Engineer: The target is a TlpA family protein disulfide reductase from Parabacteroides.

Target sequence: MKKIIPLLLCSYLISTNIQAQETNTSTSPNLGPPIVVIGEYMPDTLLQDTLKQFHTISEYLGKYLLINFWAGDCGPCVRSIPELKETYENNSDKFTIVSINLDTYRYSFRKGTEVKKFTWPSLWDGGEGFDSGKRFQGFAKRYNVTGIPAYVWISPEGIVLKQWSGYGKGSLERELGQLLKNIDIKK

Starting minibinder sequence: MTLKEFKDKMDEILEEASELKIKNDKEFAELVESKYPGLLNTKEYKEMEKDIKKIKKEFGIALD

In silico complex, binder last:
């Protein structure tokens, strides 16, 4: 079976020979602000999944949305996944998760996603940040991420409501528990 | 070589090493040299070597 070249990779091809110019970005998403602002529409972009297909974050709107920035070499990120899974499985009718991996290599993104068995969309920022101590230079920079794990809570309409970072045991249950109570109140 | 070109080559190598179930650094280095002669000695490889070592350890590509 032949692998299909990702849409973003095709935009970088300078092939003038026989190679087909078959791909483009499919739609023009609302890219939002260049930098996150609480109370305003979210930053958005095209992000790659484990099958090299491209998605916007806006495709996942309609419920409350939790963005989770993580990487495979981040101990607290890895330790948080079981608690995030449990909280999500108990509340999947109320919110959606999109994890955005910040690893340099697609292999690490794909393998990390596979091993952790995410039950929600797992996307990759393309390794746009250089890994010499400047990991947060790509899409994560638009959310002012300076440490991971990082979390962004977004309304069904795409409005950024809260951000936080870091993980200790129980912190996700506590943070998400408060946010989910606010959904039930509907005020 | 551009950083993107280097990353693409390393991604290819990492995927192939996993498919071949390469288990040690010697076999990994042999794969790298066979696919892209001279790559092991580039500044790009040396600069990324820490990341490559972490990836190999984390996913069991090479056990040292």
């Amino acid at each position: 079976m032949k692998k299909i070249i990702p849409l973003l990779l095709c935009s970088y091809l300078i092939s003038t020979n026989i190679q087909a110019q078959e791909t483009n970005t499919s739609t023009s998403p609302n890219l939002g602000p260049p930098i996150v602002v609480i109370g305003e529409y979210m930053p958005d972009t095209l992000l790659q999944d484990t099958l090299k297909q491209f998605h916007t974050i806006s495709e996942y709107l309609g419920k409350y949305l939790l963005i989770n920035f993580w990487a495979g070499d981040c101990g607290p990120c890895v330790r948080s996944i079981p608690e995030l899974k449990e909280t999500y499985e108990n509340n999947s009718d109320k919110f959606t998760i999109v994890s955005i991996n910040l690893d340099t290599y697609r292999y690490s993104f794909r393998k990390g996603t596979e091993v952790k068995k995410f039950t929600w969309p797992s996307l990759w920022d393309g390794g746009e940040g250089f890994d010499s101590g400047k990991r947060f230079q790509g899409f994560a920079k638009r959310y002012n991420v300076t440490g991971i794990p990082a979390y962004v809570w977004i309304s069904p309409e795409g409005i950024v409501l809260k951000q936080w970072s870091g993980y200790g045991k129980g912190s996700l249950e506590r943070e998400l528990g408060q946010l989910l109570k606010n959904i039930d109140i509907k005020k | 070589m551009t950083l993107k070109e280097f990353k693409d080559k390393m991604d290819e190598i990492l995927e192939e090493a996993s498919e071949l179930k390469i288990k040690n650094d010697k076999e990994f280095a042999e794969l790298v040299e066979s696919k892209y002669p001279g790559l092991l000695n580039t500044k790009e490889y040396k600069e990324m070597e820490k990341d490559i070592k972490k990836i190999k350890k984390e996913f069991g590509i090479a056990l040292d």

Analyst: All structures and effects of sequence changes discussed here are computed predictions, not measurements.

Engineer: The first step makes Lys4His and Asp11Arg in the binder's first helix. Lys4 has no steady target contact, while Asp11 rests against the target's Tyr105 and Arg106 and hydrogen-bonds to the backbone of Arg106 and Tyr107. How does binding shift, if at all?

Analyst: Predicted binding shifts downward, so the starting design remains the parent. The variant cannot be placed reliably on the target. Arginine probably forfeits the hydrogen bonds that aspartate accepts and brings positive charge beside the target's Arg106, although Lys4His may contribute too.

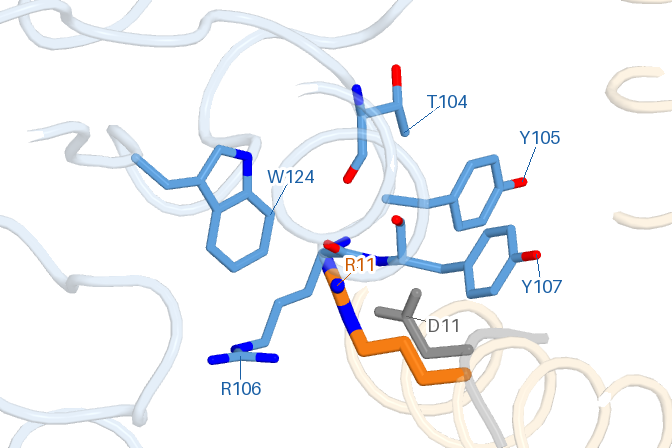
Asp11Arg is overlaid on the parent's pose near target Tyr105, Arg106 and Tyr107, with the old side chain gray, the new one orange and target residues blue. The close-ups each come from a single predicted structure, whose polar contacts are dashed; only those that persist from model to model count as bonds in the text.

Engineer: Asp25Leu changes a residue in the binder's second helix that has no regular target partner. Should it go into affinity maturation?

Analyst: It's optional, since predicted binding is about the same, and the parent keeps Asp25. Leu25 finds no partner either, but the pose shifts. Binder Glu15 gains a salt bridge to target Arg106 and stops touching Tyr107. Binder Lys7 leaves target Thr104, and Asp11 loses its hydrogen bond to the Tyr107 backbone. The gain and losses may roughly cancel.

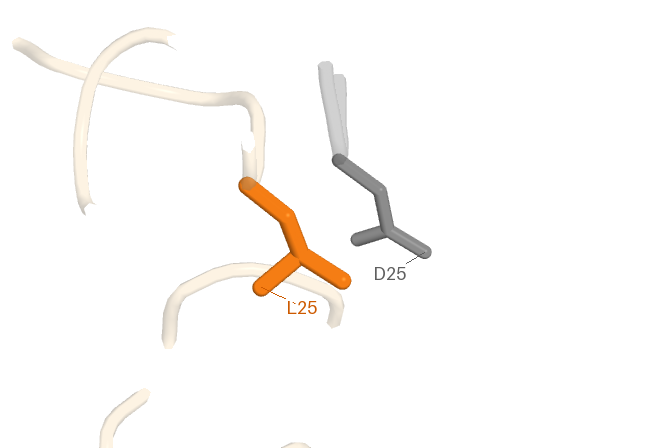
Asp25Leu is shown with no target residue close enough to draw.

Engineer: In the binder's third helix, Lys54 forms a salt bridge with target Asp73, and Glu58 grazes target Gly72. Is Lys54Arg with Glu58Lys a neutral change?

Analyst: No, it's predicted to be detrimental, and the parent stands. No dependable pose emerges. Extra positive charge might seem to suit the target's Asp73, but charge alone does not account for this result, and neither substitution can be singled out.

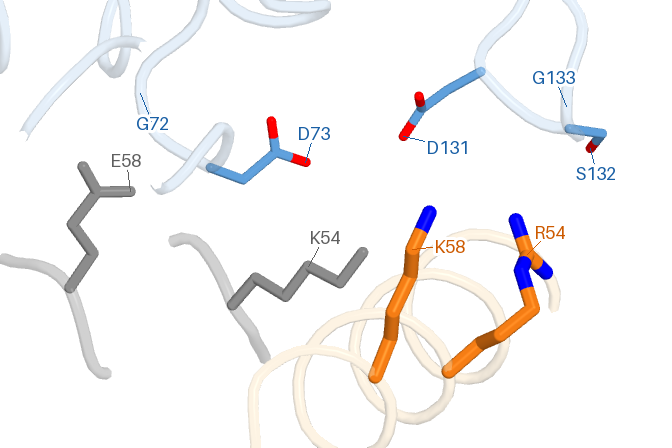
Lys54Arg and Glu58Lys are overlaid on the parent's pose near target Gly72, Asp73 and Asp131.

Engineer: Lys23Phe replaces a binder loop residue with no lasting hold on the target. Does it improve binding, or is it a liability?

Analyst: It's a predicted liability, so Lys23 stays. The binder's placement becomes uncertain. The contacts offer no explanation, though a bulky hydrophobic ring may suit this loop poorly.

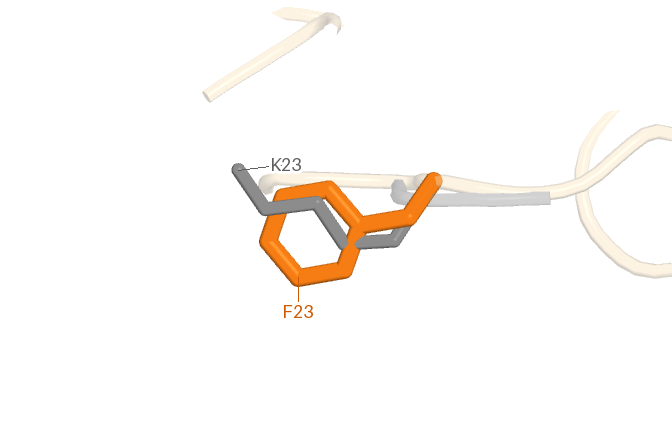
Lys23Phe is overlaid on the parent's pose, with no target residue nearby.

Engineer: Phe59, in the binder's third helix, lies against Tyr107, Ser108, Lys111 and Gly112 on a target helix. What is your verdict on Phe59Tyr: a help, a hindrance or neither?

Analyst: Neither, really, as modelled, and the parent keeps Phe59. Tyr59 touches the same residues, which suggests that the shared aromatic ring does the work and the hydroxyl adds little.

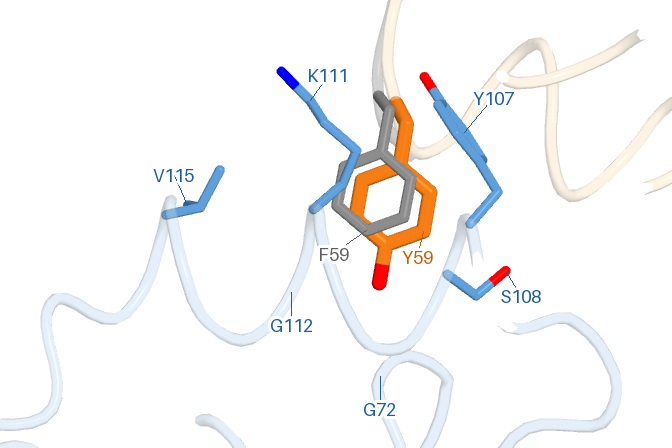
Phe59Tyr is shown beside target Tyr107, Ser108, Lys111 and Gly112.

Engineer: Asp64Asn alters the binder's C-terminal residue, which makes no consistent target contact. Does it disrupt association?

Analyst: No, association is predicted to improve, and this variant becomes the parent. Asn64 doesn't engage the target either. Removing a negative charge might help indirectly, but the contacts don't show how.

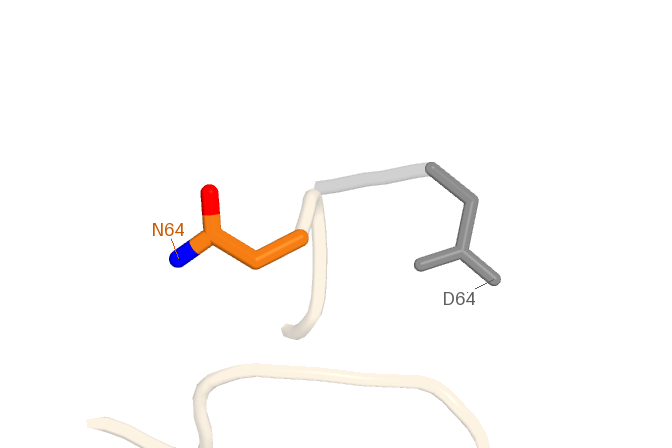
Asp64Asn is shown with the earlier binder overlaid on the new pose and no target residue nearby.

Engineer: The next step pairs Asn24Thr, in a binder loop, with Glu47Lys, in the third helix. Neither original residue steadily touches the target. Which way does binding move, if either?

Analyst: Sharply downward in the prediction, so neither is kept. The variant has no reliable pose. Reversing the charge at position 47 could disturb the binder's own interactions, but this step can't separate the two substitutions.

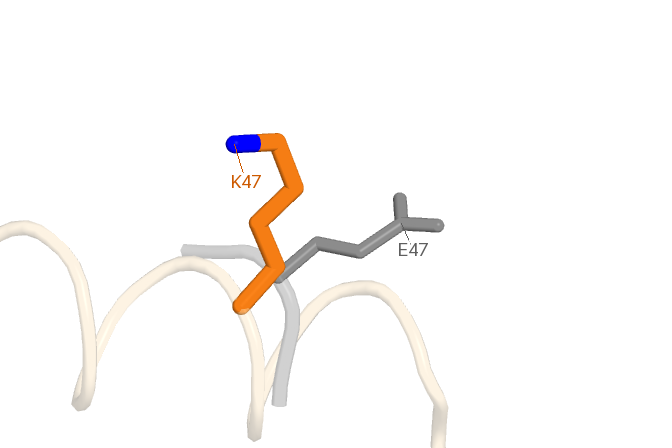
Glu47Lys is overlaid on the parent's pose, with no target residue in drawing range.

Engineer: Ser18, in the binder's first helix, touches and hydrogen-bonds to target Tyr107. Val32, in the second, has no stable target contact. Should Ser18Asp with Val32Ile go forward?

Analyst: Yes, the pair seems to boost modelled binding, and both enter the parent. Asp18 preserves the contacts with Tyr107 and adds a salt bridge to target Lys111, while Ile32 stays out of the interface. The new charge pairing is a plausible cause, though Val32Ile may share the credit.

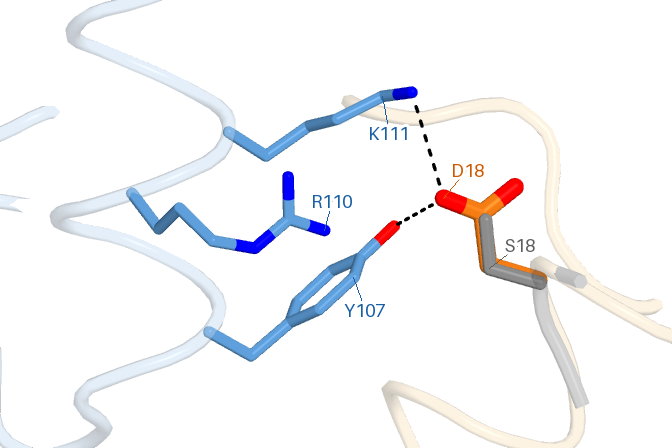
Ser18Asp is shown with target Tyr107, Arg110 and Lys111.

Engineer: Lys7, in the binder's first helix, leans on target Thr104 and Tyr105. Ile61, in its C-terminal loop, meets target Tyr107. Are Lys7Ser and Ile61Tyr neutral together?

Analyst: No, they're predicted to be severely detrimental, and the parent is unchanged. The variant finds no convincing position on the target. Serine may be too short to replace lysine's packing, tyrosine may crowd the target's Tyr107, or both.

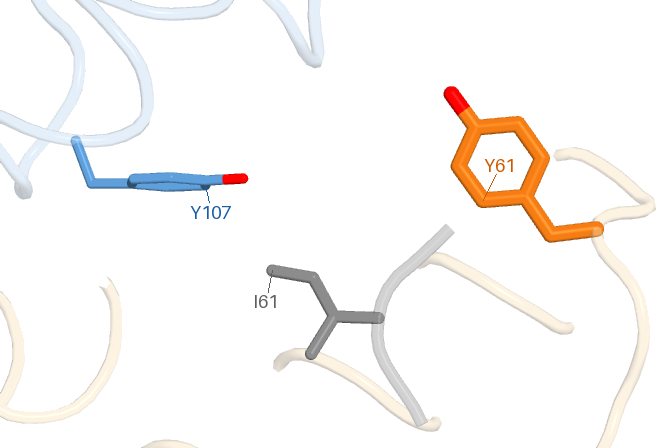
Ile61Tyr is overlaid on the parent's pose beside target Tyr107.

Engineer: Now Glu47Lys comes alone, with binder Glu47 still lacking a steady target partner. Is it an improvement or a liability?

Analyst: A large predicted liability, so it is set aside. Again the pose is uncertain. This substitution is enough to do the damage in this parent, although no direct target contact explains why.

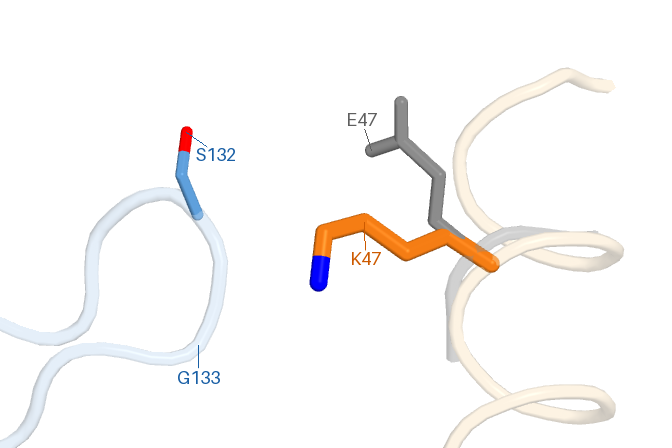
Glu47Lys is overlaid on the parent's pose near target Ser132 and Gly133.

Engineer: Met10Ile and Asp18Tyr both fall in the binder's first helix. Met10 sits against target Tyr105, while Asp18 has its packing and hydrogen bond with Tyr107 and its salt bridge to Lys111. A help, a hindrance or neither?

Analyst: A major hindrance to predicted binding, and both are dropped. Ile10 still touches Tyr105. Tyr18 touches Tyr107 and hydrogen-bonds to Lys111, but the salt bridge and the hydrogen bond to Tyr107 are gone. Those losses could explain it, though branched isoleucine may also fit less well than flexible methionine.

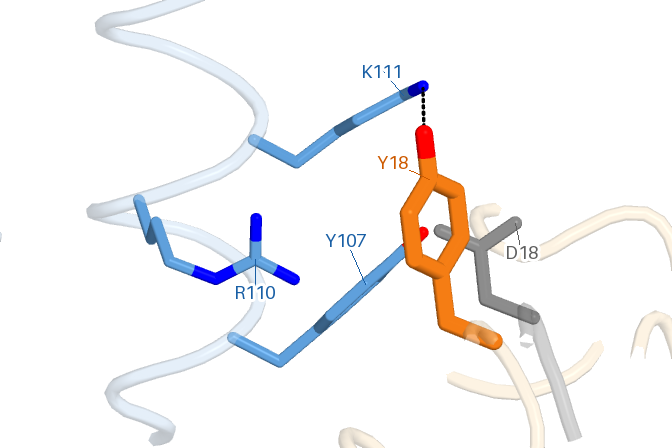
Asp18Tyr is shown with target Tyr107, Arg110 and Lys111.

Engineer: Leu14, in the binder's first helix, contacts target Tyr105 and Tyr107, and binder Phe59 now contacts Tyr107, Lys111 and Gly112. Do Leu14Glu and Phe59Val disrupt association?

Analyst: Yes, modelled association is badly disrupted, and the parent stands. The binder adopts a different pose, with Glu14 touching Tyr107 and forming salt bridges to target Arg106 and Arg110, and Val59 meeting target Val115. The new charge pairs apparently cannot make up for the lost hydrophobic packing around the tyrosines.

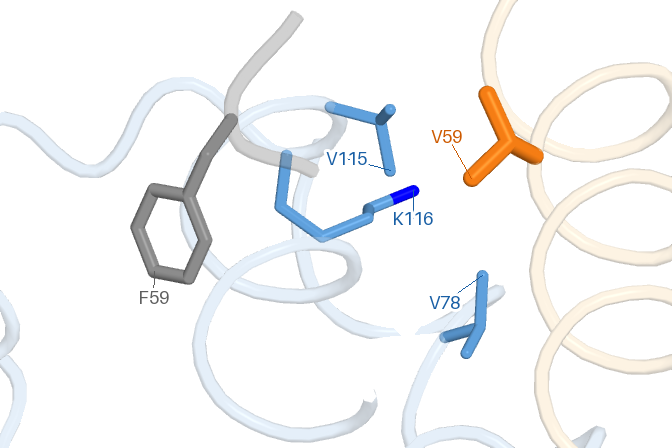
Phe59Val is shown near target Val78, Val115 and Lys116, with the earlier binder overlaid on the new pose.

Engineer: This step combines Glu47Lys with Met48Gly in the binder's third helix. Glu47 has no settled target contact, and Met48 rests on target Phe130. How does binding shift?

Analyst: Predicted binding shifts upward, and both join the parent. Neither Lys47 nor Gly48 steadily touches the target, so their contacts don't explain the gain. Since Glu47Lys alone does so poorly in the same parent, Met48Gly evidently changes the result, perhaps by freeing space or letting the helix adjust. Whether glycine would help on its own is unknown.

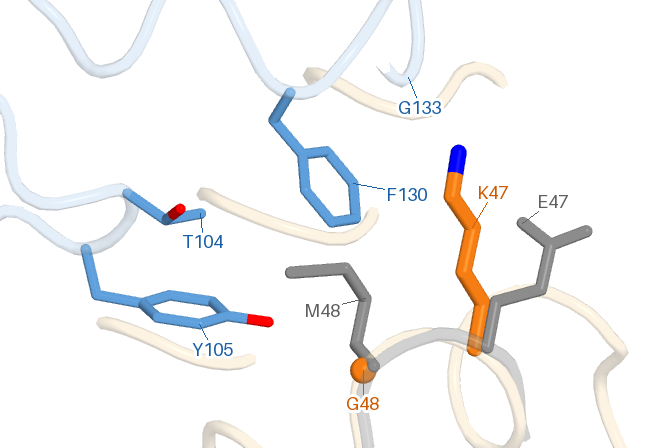
Met48Gly and Glu47Lys are shown with target Thr104, Tyr105, Phe130 and Gly133.

Engineer: Lys21Gly and Leu39Tyr alter binder loop residues without persistent target contacts. Do they belong in affinity maturation?

Analyst: No, they seem to undermine predicted binding greatly, and neither is retained. The new residues also stay off the target. Elsewhere, binder Glu15 and Lys54 gain salt bridges to target Arg106 and Asp73 respectively, while Asp18 loses its hydrogen bond to Tyr107. The altered loops may change how the helices meet the target.

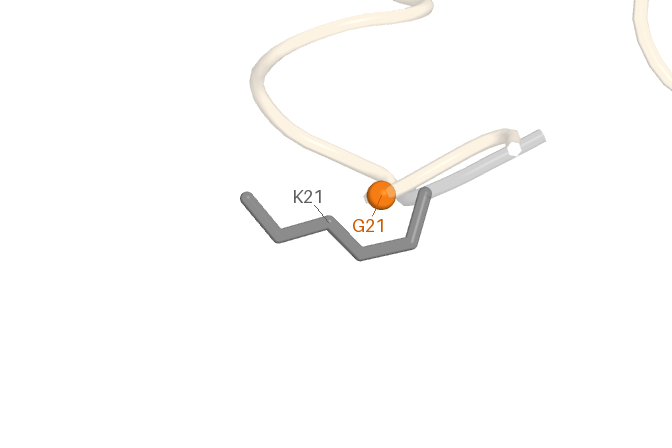
Lys21Gly is shown with no target residue close by.

Engineer: Next come Glu19Ala in the binder's first helix, Asn24Thr in a loop, Ala29Ser in the second helix and Glu58Met in the third. Glu58 just brushes target Gly72, and the others have no steady contact. Is the combination neutral?

Analyst: No, it's predicted to be beneficial, and all four pass into the parent. Met58 settles against target Gly72 and Asp73, while the rest remain outside the interface. Methionine may add packing and relieve repulsion from Asp73, but its contribution isn't isolated.

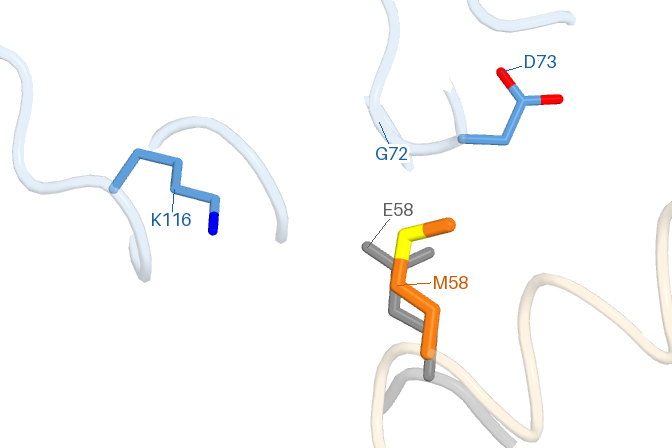
Glu58Met is shown with target Gly72, Asp73 and Lys116.

Engineer: Ala62, in the binder's C-terminal loop, has no sustained target contact. Does Ala62Lys improve binding, or is it a liability?

Analyst: It's a serious liability in the prediction, so Ala62 stays. Lys62 gains no partner, binder Met58 loses target Asp73, and binder Phe59 loses target Ser108 and Gly112. The longer, charged side chain may unsettle the adjacent end of the third helix.

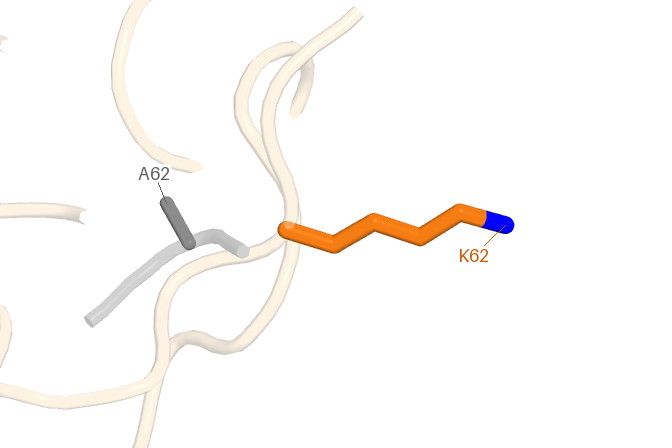
Ala62Lys is shown with the earlier binder overlaid on the new pose and no target residue nearby.

Engineer: Which design is best overall?

Analyst: The parent carrying Ser18Asp, Glu19Ala, Asn24Thr, Ala29Ser, Val32Ile, Glu47Lys, Met48Gly, Glu58Met and Asp64Asn. Its predicted binding is far better than the starting design's, and its interface is modelled with confidence.

Final sequence: MTLKEFKDKMDEILEEADALKIKTDKEFSELIESKYPGLLNTKEYKKGEKDIKKIKKMFGIALN

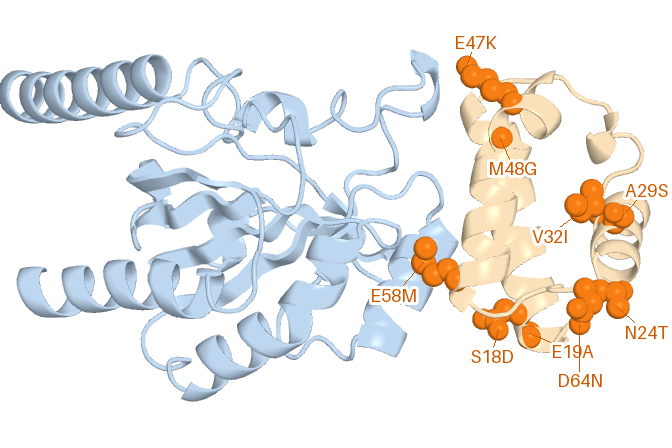
The final complex shows the target in pale blue and the binder in pale orange, with side chains that differ from the start as orange spheres.

Engineer: What does this target want from a binder?

Analyst: The predictions favor hydrophobic packing around the target's Tyr105 and Tyr107. Binder Phe6, Met10 and Ile52 cover Tyr105, Phe59 and Ile61 cover Tyr107, and Leu14 and Ile55 reach both. Position 59 accepts either phenylalanine or tyrosine.

Around that core, they favor acidic side chains on the binder's first helix: Asp11 for the target backbone at Arg106 and Tyr107, Glu15 for Arg110, and Asp18 for Tyr107 and Lys111. The binder's long Lys7 lies along target Thr104, Tyr105 and Phe130 and hydrogen-bonds to the backbone of Gly126 and Gly127, while binder Leu3 covers Phe130 and Asp131. At the target's Gly72 and Asp73, the favored design offers positive Lys54 and uncharged Met58.

The predictions disfavor variants that replace the aspartates at binder positions 11 or 18, shrink 7 or 59, charge 14 or enlarge 61, although each of those changes comes paired with another. They also argue for caution away from the interface, where Lys23Phe and Ala62Lys each lower expected binding, and Lys47 is tolerated only alongside Gly48.